User: The target is bleomycin resistance protein, and the binder is a nanobody.

Target sequence: MSGWPRTDSRATTAKRYMFKAAIPVLHVSNSAAAEEFYCNRLGFRQEFAYRPFGGPDPCYMGLARDEAELHVSSFSGDGVAGGVVFLLVDDVDELHEELRRKGVPIDTGPIDQDWGNREMYVKDADGNSIRFFCPIGG

Starting design: QLQLVESGGGLVQAGGSMRLSCAASRNIDNFAVGWHRQAPGKQRELVAKIFKEDQPLADSVKGRFTISRDNTKNTVYLQMNSLKVEDTAVYYCAADSFMLPSEYWGQGTQVTVSS

A model of the two together, with the target as the first chain:
């Protein structure tokens, strides 16, 4: 007969956080161009596209890659025009090689910043800046 | 669940004005809300729709109708000016959202434009 039940607590403590995620909403002028940039070039998957007026635009799209989510909207006055989003990634240099192969112009970097990050920035057709970063030395 | 209740219909002479209201049972900020109409013997047609700051209108009503929304009252309005006999129809309010699979429809309100 086995003794008391045992639970595996391998130094992992589940924490409950009230805030779970933030989803930026960026303004784009053309949903097809945004799909080309974010999905075909940056590797986001389109989770949904919403076109309540029937045409290709205006459109509201939900995008995700790995654990990151981003929305884009071509509706008037919706989303931040010329927005800036920082995305934490595992390896900025590995991502740089991926984006180069996919023909993405690099706006800035990769570069080591004085605040301890390796960073690389790209821009979509509307001037939204997507800023990839990881800590220097991991 | 979203419930929609139209009001404001009735009889009006050609050239007159009328405002329809569509009251929603809950907040509609993330819904596209539209007015459709169905004249006797005709297919239902979209007249106007509003989502965020965009308010497209059917060509047949441009310059005469406006759609607006008051989110504090969960209500969408259709202002109909310069009414014509061919505007006679049952007007339906409908809503949809990218967050839900279903469309929601009101019961309709009759608008009759007499010559």
């Amino acid at each position: 007969m086995s003794g008391w039940p045992r639970t595996d607590s391998r130094a992992t403590t589940a924490k409950r956080y009230m805030f779970k995620a933030a989803i930026p909403v960026l303004h784009v002028s053309n949903s097809a161009a945004a799909e080309e940039f974010y999905c075909n070039r940056l590797g986001f998957r389109q989770e949904f596209a919403y076109r309540p007026f029937g045409g290709p635009d205006p459109c509201y799209m939900g995008l995700a890659r790995d654990e990151a989510e981003l929305h884009v909207s071509s509706f008037s006055g919706d989303g931040v025009a010329g927005g800036v989003v920082f995305l934490l990634v595992d390896d900025v240099d590995e991502l740089h090689e991926e984006l180069r192969r996919k023909g993405v112009p690099i706006d800035t970097g990769p570069i080591d910043q004085d605040w301890g990050n390796r960073e690389m920035y790209v821009k979509d057709a509307d001037g939204n800046s997507i800023r990839f970063f990881c800590p220097i030395g991991g | 669940q979203l419930q929609l209740v139209e009001s404001g219909g009735g009889l009006v002479q050609a050239g007159g004005s009328m405002r329809l209201s569509c009251a929603a049972s809950r907040n509609i900020d993330n819904f596209a809300v539209g007015w459709h109409r169905q004249a006797p013997g005709k297919q239902r047609e979209l007249v106007a729709k509003i989502f965020k700051e965009d308010q497209p209108l059917a060509d047949s009503v441009k310059g005469r109708f406006t759609i607006s929304r008051d989110n504090t009252k969960n209500t969408v309005y259709l202002q109909m000016n310069s009414l014509k006999v061919e505007d006679t129809a049952v007007y339906y309010c409908a809503a949809d959202s990218f967050m839900l699979p279903s469309e929601y429809w009101g019961q309709g309100t009759q608008v009759t434009v007499s010559s």

How does the starting design sit on the target?

Expert: It sits mainly through CDR2, which meets the target's loops. All structures and mutation effects here are computed predictions, not measurements. Numbering is sequential along each chain and follows no antibody scheme.

In CDR2, Lys49 lies against target Pro52 and Phe53 and hydrogen bonds to the Pro52 backbone. Binder Phe51 nestles among target Tyr50, Pro52, Phe53 and Phe75, while binder Lys52 rests on Phe75 and forms a salt bridge with target Asp78. Binder Glu53 and Asp54 meet target Ser76, and binder Pro56 touches Phe53.

From CDR1, Ala32 touches target Pro52. CDR3 reaches the target's strands, where binder Asp96 hydrogen bonds to Tyr50 and binder Phe98 lies against target Phe48, Tyr50 and Tyr60.

User: What is the predicted effect of A32W/K52N/D54S on binding?

Expert: Strongly negative. The mutant cannot be placed reliably, so its contacts are unknown. Tryptophan adds bulk beside target Pro52, asparagine removes the charge that pairs with target Asp78, and serine shortens a residue that hydrogen bonds to target Ser76. Any of these could contribute.

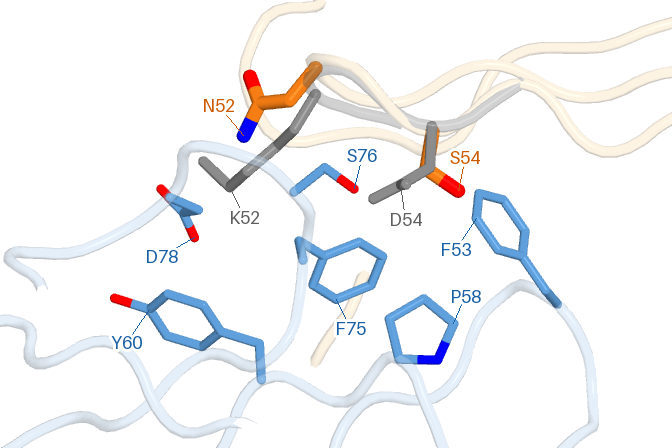
D54S and K52N are overlaid on the earlier pose near target Phe75, Ser76 and Asp78, with old side chains gray, new ones orange and target residues blue. The close-ups each come from a single predicted structure, whose polar contacts are dashed; the description keeps to bonds found in a majority of the models.

User: Is A32L alone expected to be deleterious to binding?

Expert: Yes, it is predicted to be severely deleterious, and no dependable pose emerges. Alanine meets target Pro52 with only a methyl group for a side chain, so a plausible reading is that leucine needs more room than this arrangement offers.

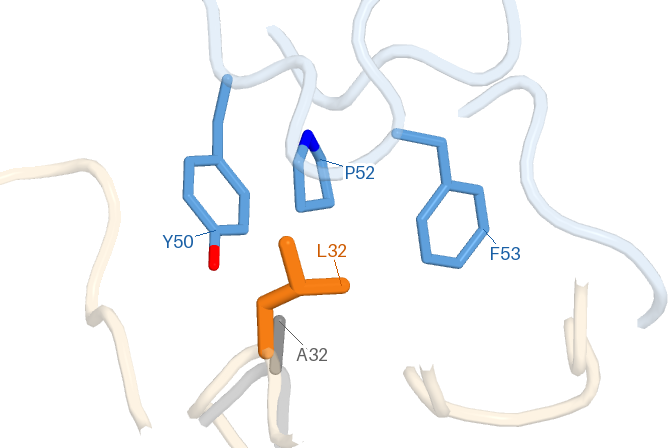
A32L is overlaid on the earlier pose beside target Tyr50, Pro52 and Phe53.

User: Does E53G make the nanobody less effective at binding?

Expert: No, it is predicted to be more effective. Where the binder's glutamate simply rests against target Ser76, glycine makes a backbone-to-backbone hydrogen bond with it. Glycine allows backbone angles that other residues disfavor, which may let CDR2 settle against this target loop. The E53G mutant becomes the working design.

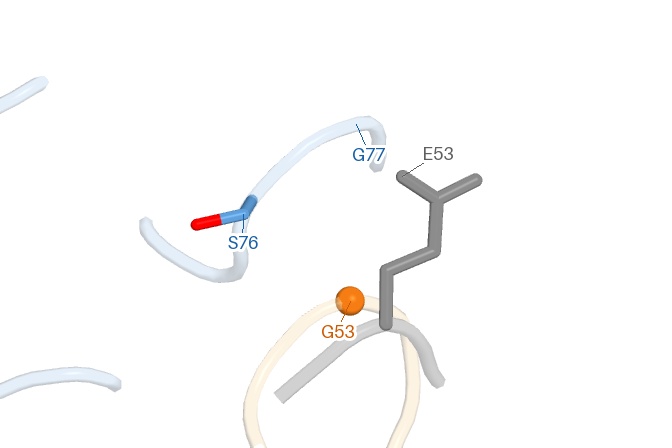
E53G is shown with target Ser76 and Gly77.

User: Suppose F51T/D96T/F98N were added. Would it become a poorer binder?

Expert: Yes, a far poorer one in the prediction, with no trustworthy placement. The mutant gives up two rings that lie against the target's aromatic residues, and it alters the aspartate that hydrogen bonds to target Tyr50. Small polar side chains probably cover that surface poorly, though the three effects cannot be separated.

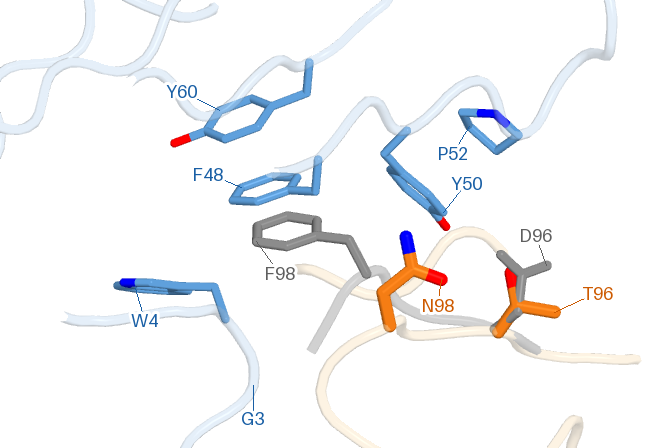
F98N and D96T are overlaid on the earlier pose near target Phe48, Tyr50 and Tyr60.

User: In brief, how does F51I affect binding?

Expert: The predicted effect is strongly negative. Isoleucine still reaches target Tyr50, Phe53 and Phe75, but misses Pro52. Binder Ala32 and Lys49 also lose that proline, including the lysine's hydrogen bond, although binder Asp96 gains packing against Tyr50. Hydrophobicity alone seems insufficient, and the flat ring may help seat its neighbors.

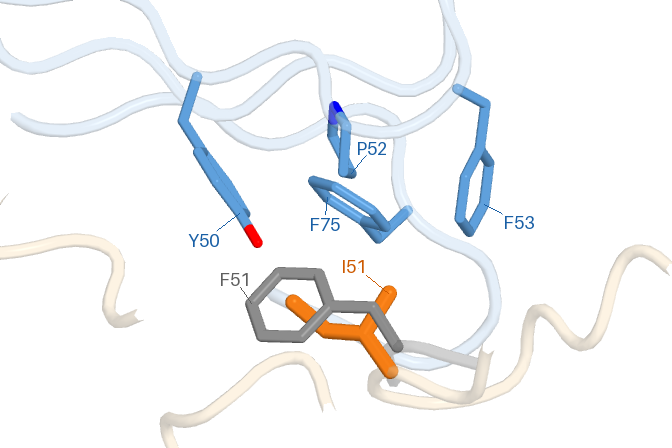
F51I is shown among target Tyr50, Pro52, Phe53 and Phe75.

User: Is P56F deleterious to binding?

Expert: No, it is predicted to be neutral. Proline and phenylalanine both lie against target Phe53, and the larger ring finds no additional partner, which may be why it adds nothing evident. The working design keeps Pro56.

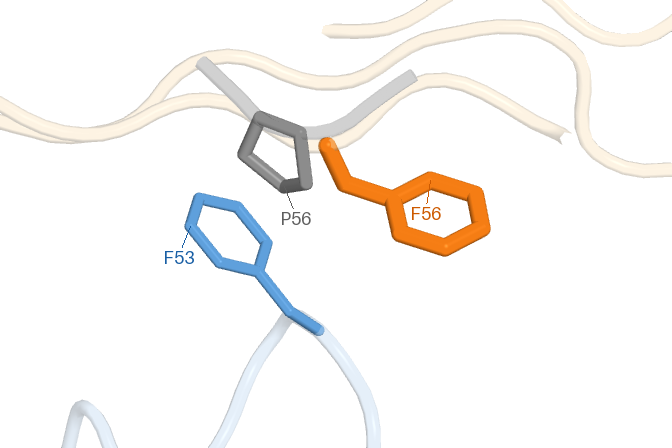
P56F is shown beside target Phe53.

User: With Gly53 now in the binder, does A32L render it less effective?

Expert: Yes, much less effective, according to the prediction. Leucine touches target Phe53 as well as Pro52, but the nanobody shifts. Binder Lys49 and Phe51 no longer rest against Pro52, and binder Asp96 loses its backbone hydrogen bond to target Tyr50. The extra bulk appears to gain a local contact by displacing the surrounding interface.

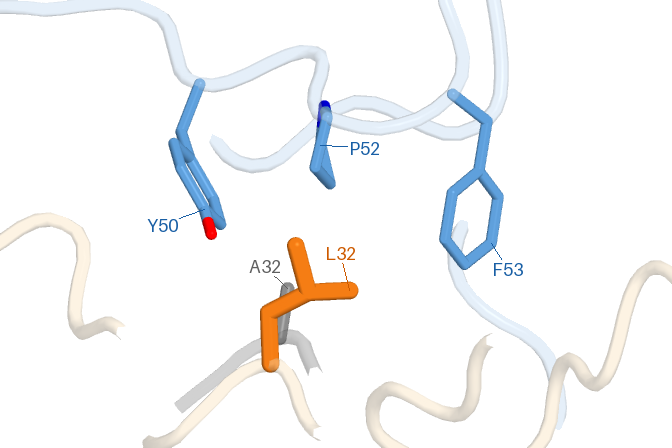
A32L is shown with target Tyr50, Pro52 and Phe53.

User: If K52Y were present, would this be a poorer binder?

Expert: Yes, it is expected to be far poorer. Tyrosine still lies against target Phe75 and Asp78, but being uncharged, it cannot keep the salt bridge. Binder Phe51 also loses touch with target Pro52. The missing charge is a likely cause, perhaps along with the fit of a rigid ring in place of a flexible chain.

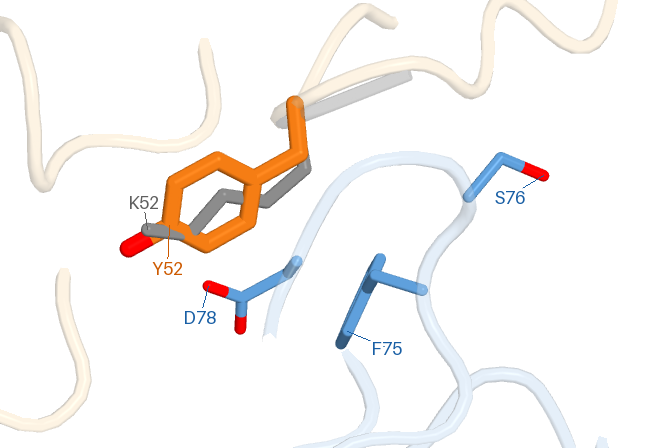
K52Y is shown with target Phe75, Ser76 and Asp78.

User: What effect does K52H/D54I/M99H have on binding?

Expert: A strongly negative one is predicted, and the pose is uncertain. In the working design, Asp54 touches target Phe53, Pro58 and Phe75 and hydrogen bonds to Ser76, which isoleucine's side chain cannot do. Histidine, being mostly neutral, is an unlikely substitute for lysine opposite target Asp78. Binder Met99 has no stable contact to lose, but no single mutation can be blamed.

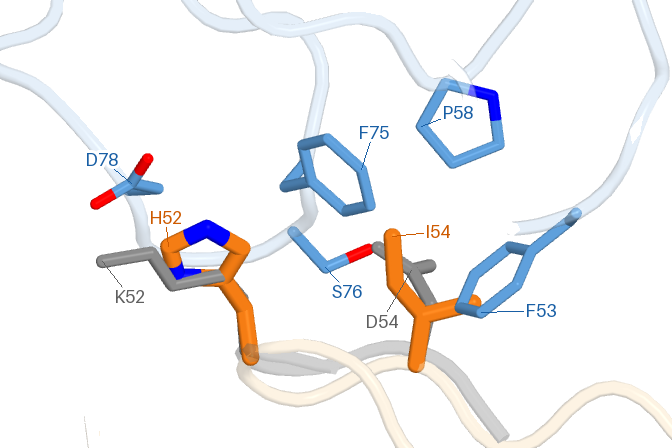
D54I and K52H are overlaid on the earlier pose near target Phe53, Phe75, Ser76 and Asp78.

User: Is F51V harmful to binding?

Expert: Yes, the computed effect is very harmful. Valine keeps target Pro52, Phe53 and Phe75 but no longer reaches Tyr50. Binder Ala32 and Lys49 lose their packing against Pro52, and the backbone hydrogen bond from binder Asp96 to Tyr50 disappears. As with isoleucine, a smaller branched side chain seems unable to span the patch that phenylalanine covers.

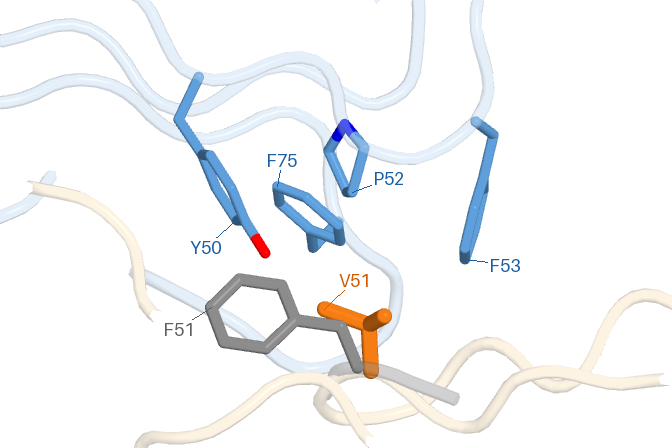
F51V is shown among target Tyr50, Pro52, Phe53 and Phe75.

User: Does S97H leave the nanobody less effective at binding?

Expert: No, it is predicted to be about equally effective. Either residue only grazes target Tyr50. Contacts appear elsewhere, with binder Ala32, Lys52 and Met99 reaching target Tyr50, Tyr60 and Phe48, respectively. Why these bring no gain is unclear, and the working design stays as it is.

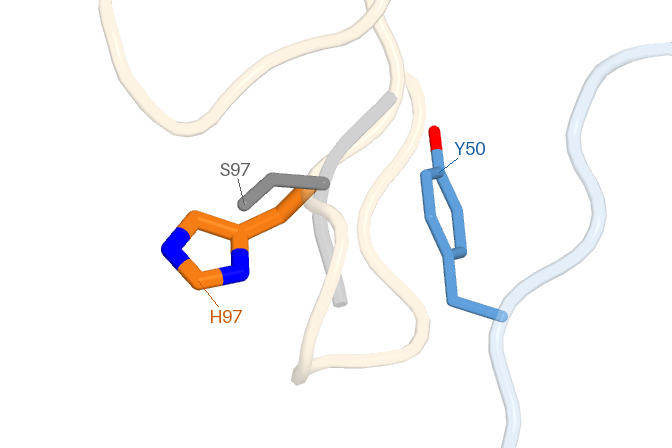
S97H is shown beside target Tyr50.

User: Suppose it carried A32Y/D96Q/M99K. Would it bind more poorly?

Expert: Yes, far more poorly in the prediction, with no reliable pose to inspect. Tyrosine may crowd target Pro52, as leucine appears to, and glutamine could disturb the hydrogen bonding to target Tyr50. The lysine's contribution is hidden among these changes.

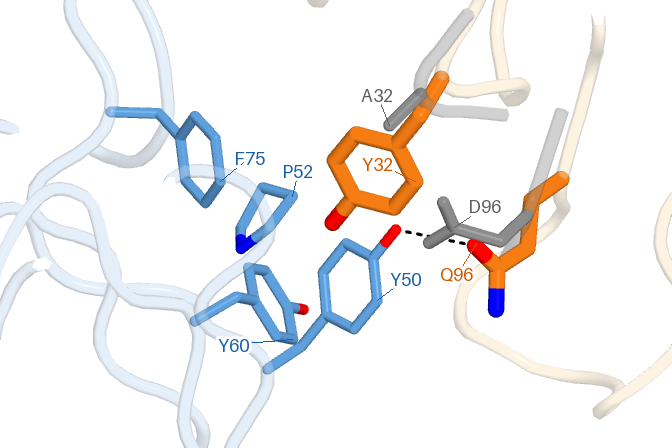
A32Y and D96Q are shown with target Tyr50, Pro52, Tyr60 and Phe75.

User: What is the effect of I50L/K52V/F98N on binding?

Expert: It is predicted to be strongly negative, and the mutant's placement is unresolved. Binder Ile50 only brushes target Phe53, whereas Lys52 supplies the salt bridge and Phe98 covers aromatic residues on the target's strands. Losing that charge and ring could explain the result, though leucine might also alter the shape of CDR2.

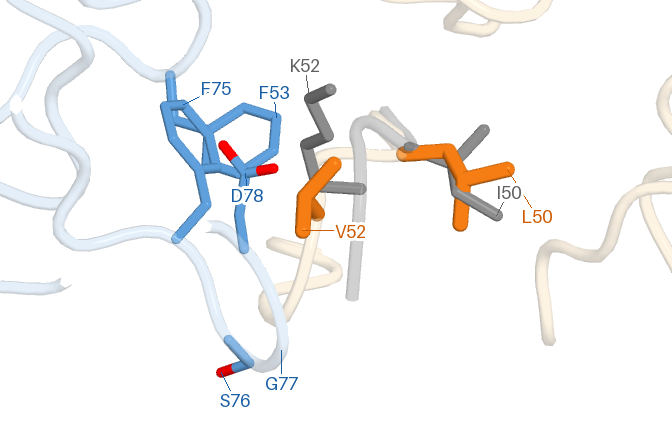
K52V and I50L are overlaid on the earlier pose near target Phe53, Phe75 and Asp78.

User: Is S97H/M99R/L100T deleterious to binding?

Expert: No, it is predicted to be advantageous. Binder Arg99 lies against target Phe48, where methionine has no stable contact, while binder Phe98 lets go of that ring. In the rest of the binder, His97 only grazes target Tyr50, position 100 still has no steady partner, and Lys52 gains target Tyr60.

Arginine's long chain and flat, charged end suit aromatic surfaces, and S97H alone is neutral, so Arg99 is a plausible contributor. It is not isolated, however, and Thr100 or the combination may matter. All three mutations join E53G in the working design.

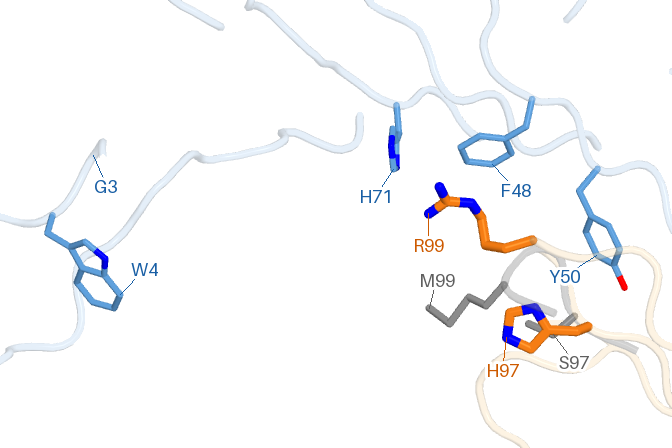
M99R and S97H are shown with target Phe48, Tyr50 and His71.

User: Does I28T make that design less effective at binding?

Expert: No, predicted binding is about the same. Neither isoleucine nor threonine at this CDR1 position makes a lasting contact with the target, which fits the neutral outcome. Ile28 stays.

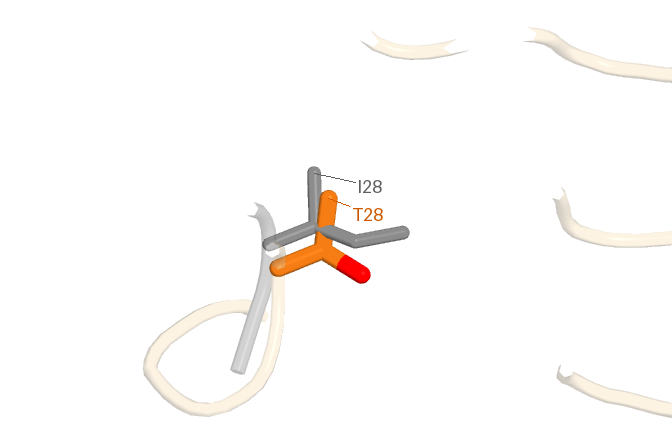
I28T is shown with no target residue close enough to be drawn.

User: Which design is best overall?

Expert: The one carrying E53G/S97H/M99R/L100T. It is predicted to bind far better than the starting design, and its interface is modelled with confidence.

Final design: QLQLVESGGGLVQAGGSMRLSCAASRNIDNFAVGWHRQAPGKQRELVAKIFKGDQPLADSVKGRFTISRDNTKNTVYLQMNSLKVEDTAVYYCAADHFRTPSEYWGQGTQVTVSS

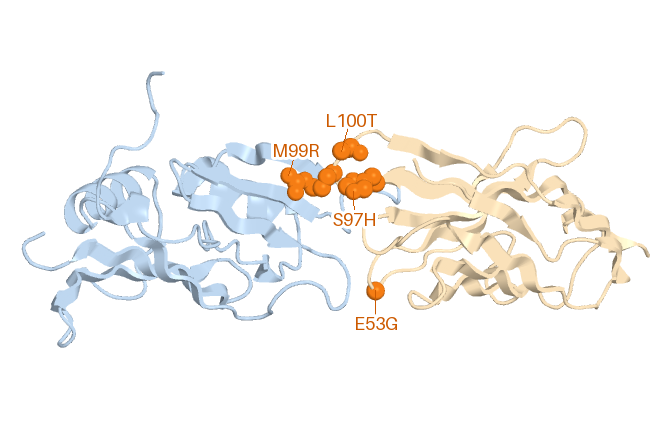
The final complex is shown with the target pale blue, the binder pale orange and the side chains that differ from the start as orange spheres.

User: What does this target want from a binder?

Expert: The predictions favor a close fit to its aromatic surface, supported by specific polar contacts. The clearest preferences in the binder are a small Ala32 beside target Pro52, an aromatic Phe51 spanning target Tyr50, Pro52, Phe53 and Phe75, a positive Lys52 opposite target Asp78, and Gly53 for a backbone hydrogen bond to target Ser76.

The favored design also keeps hydrogen bonds from binder Lys49, Asp54 and Asp96 to target Pro52, Ser76 and Tyr50, respectively, and the ring of binder Phe98 against target Tyr50 and Tyr60, though none of these positions is tested alone. In CDR3, His97, Arg99 and Thr100 are favored as a set, with the arginine against target Phe48. Binder positions 28 and 56 tolerate the substitutions tried, without benefit.

The predictions argue against added bulk at binder position 32, smaller branched side chains at 51, and loss of the positive charge at 52.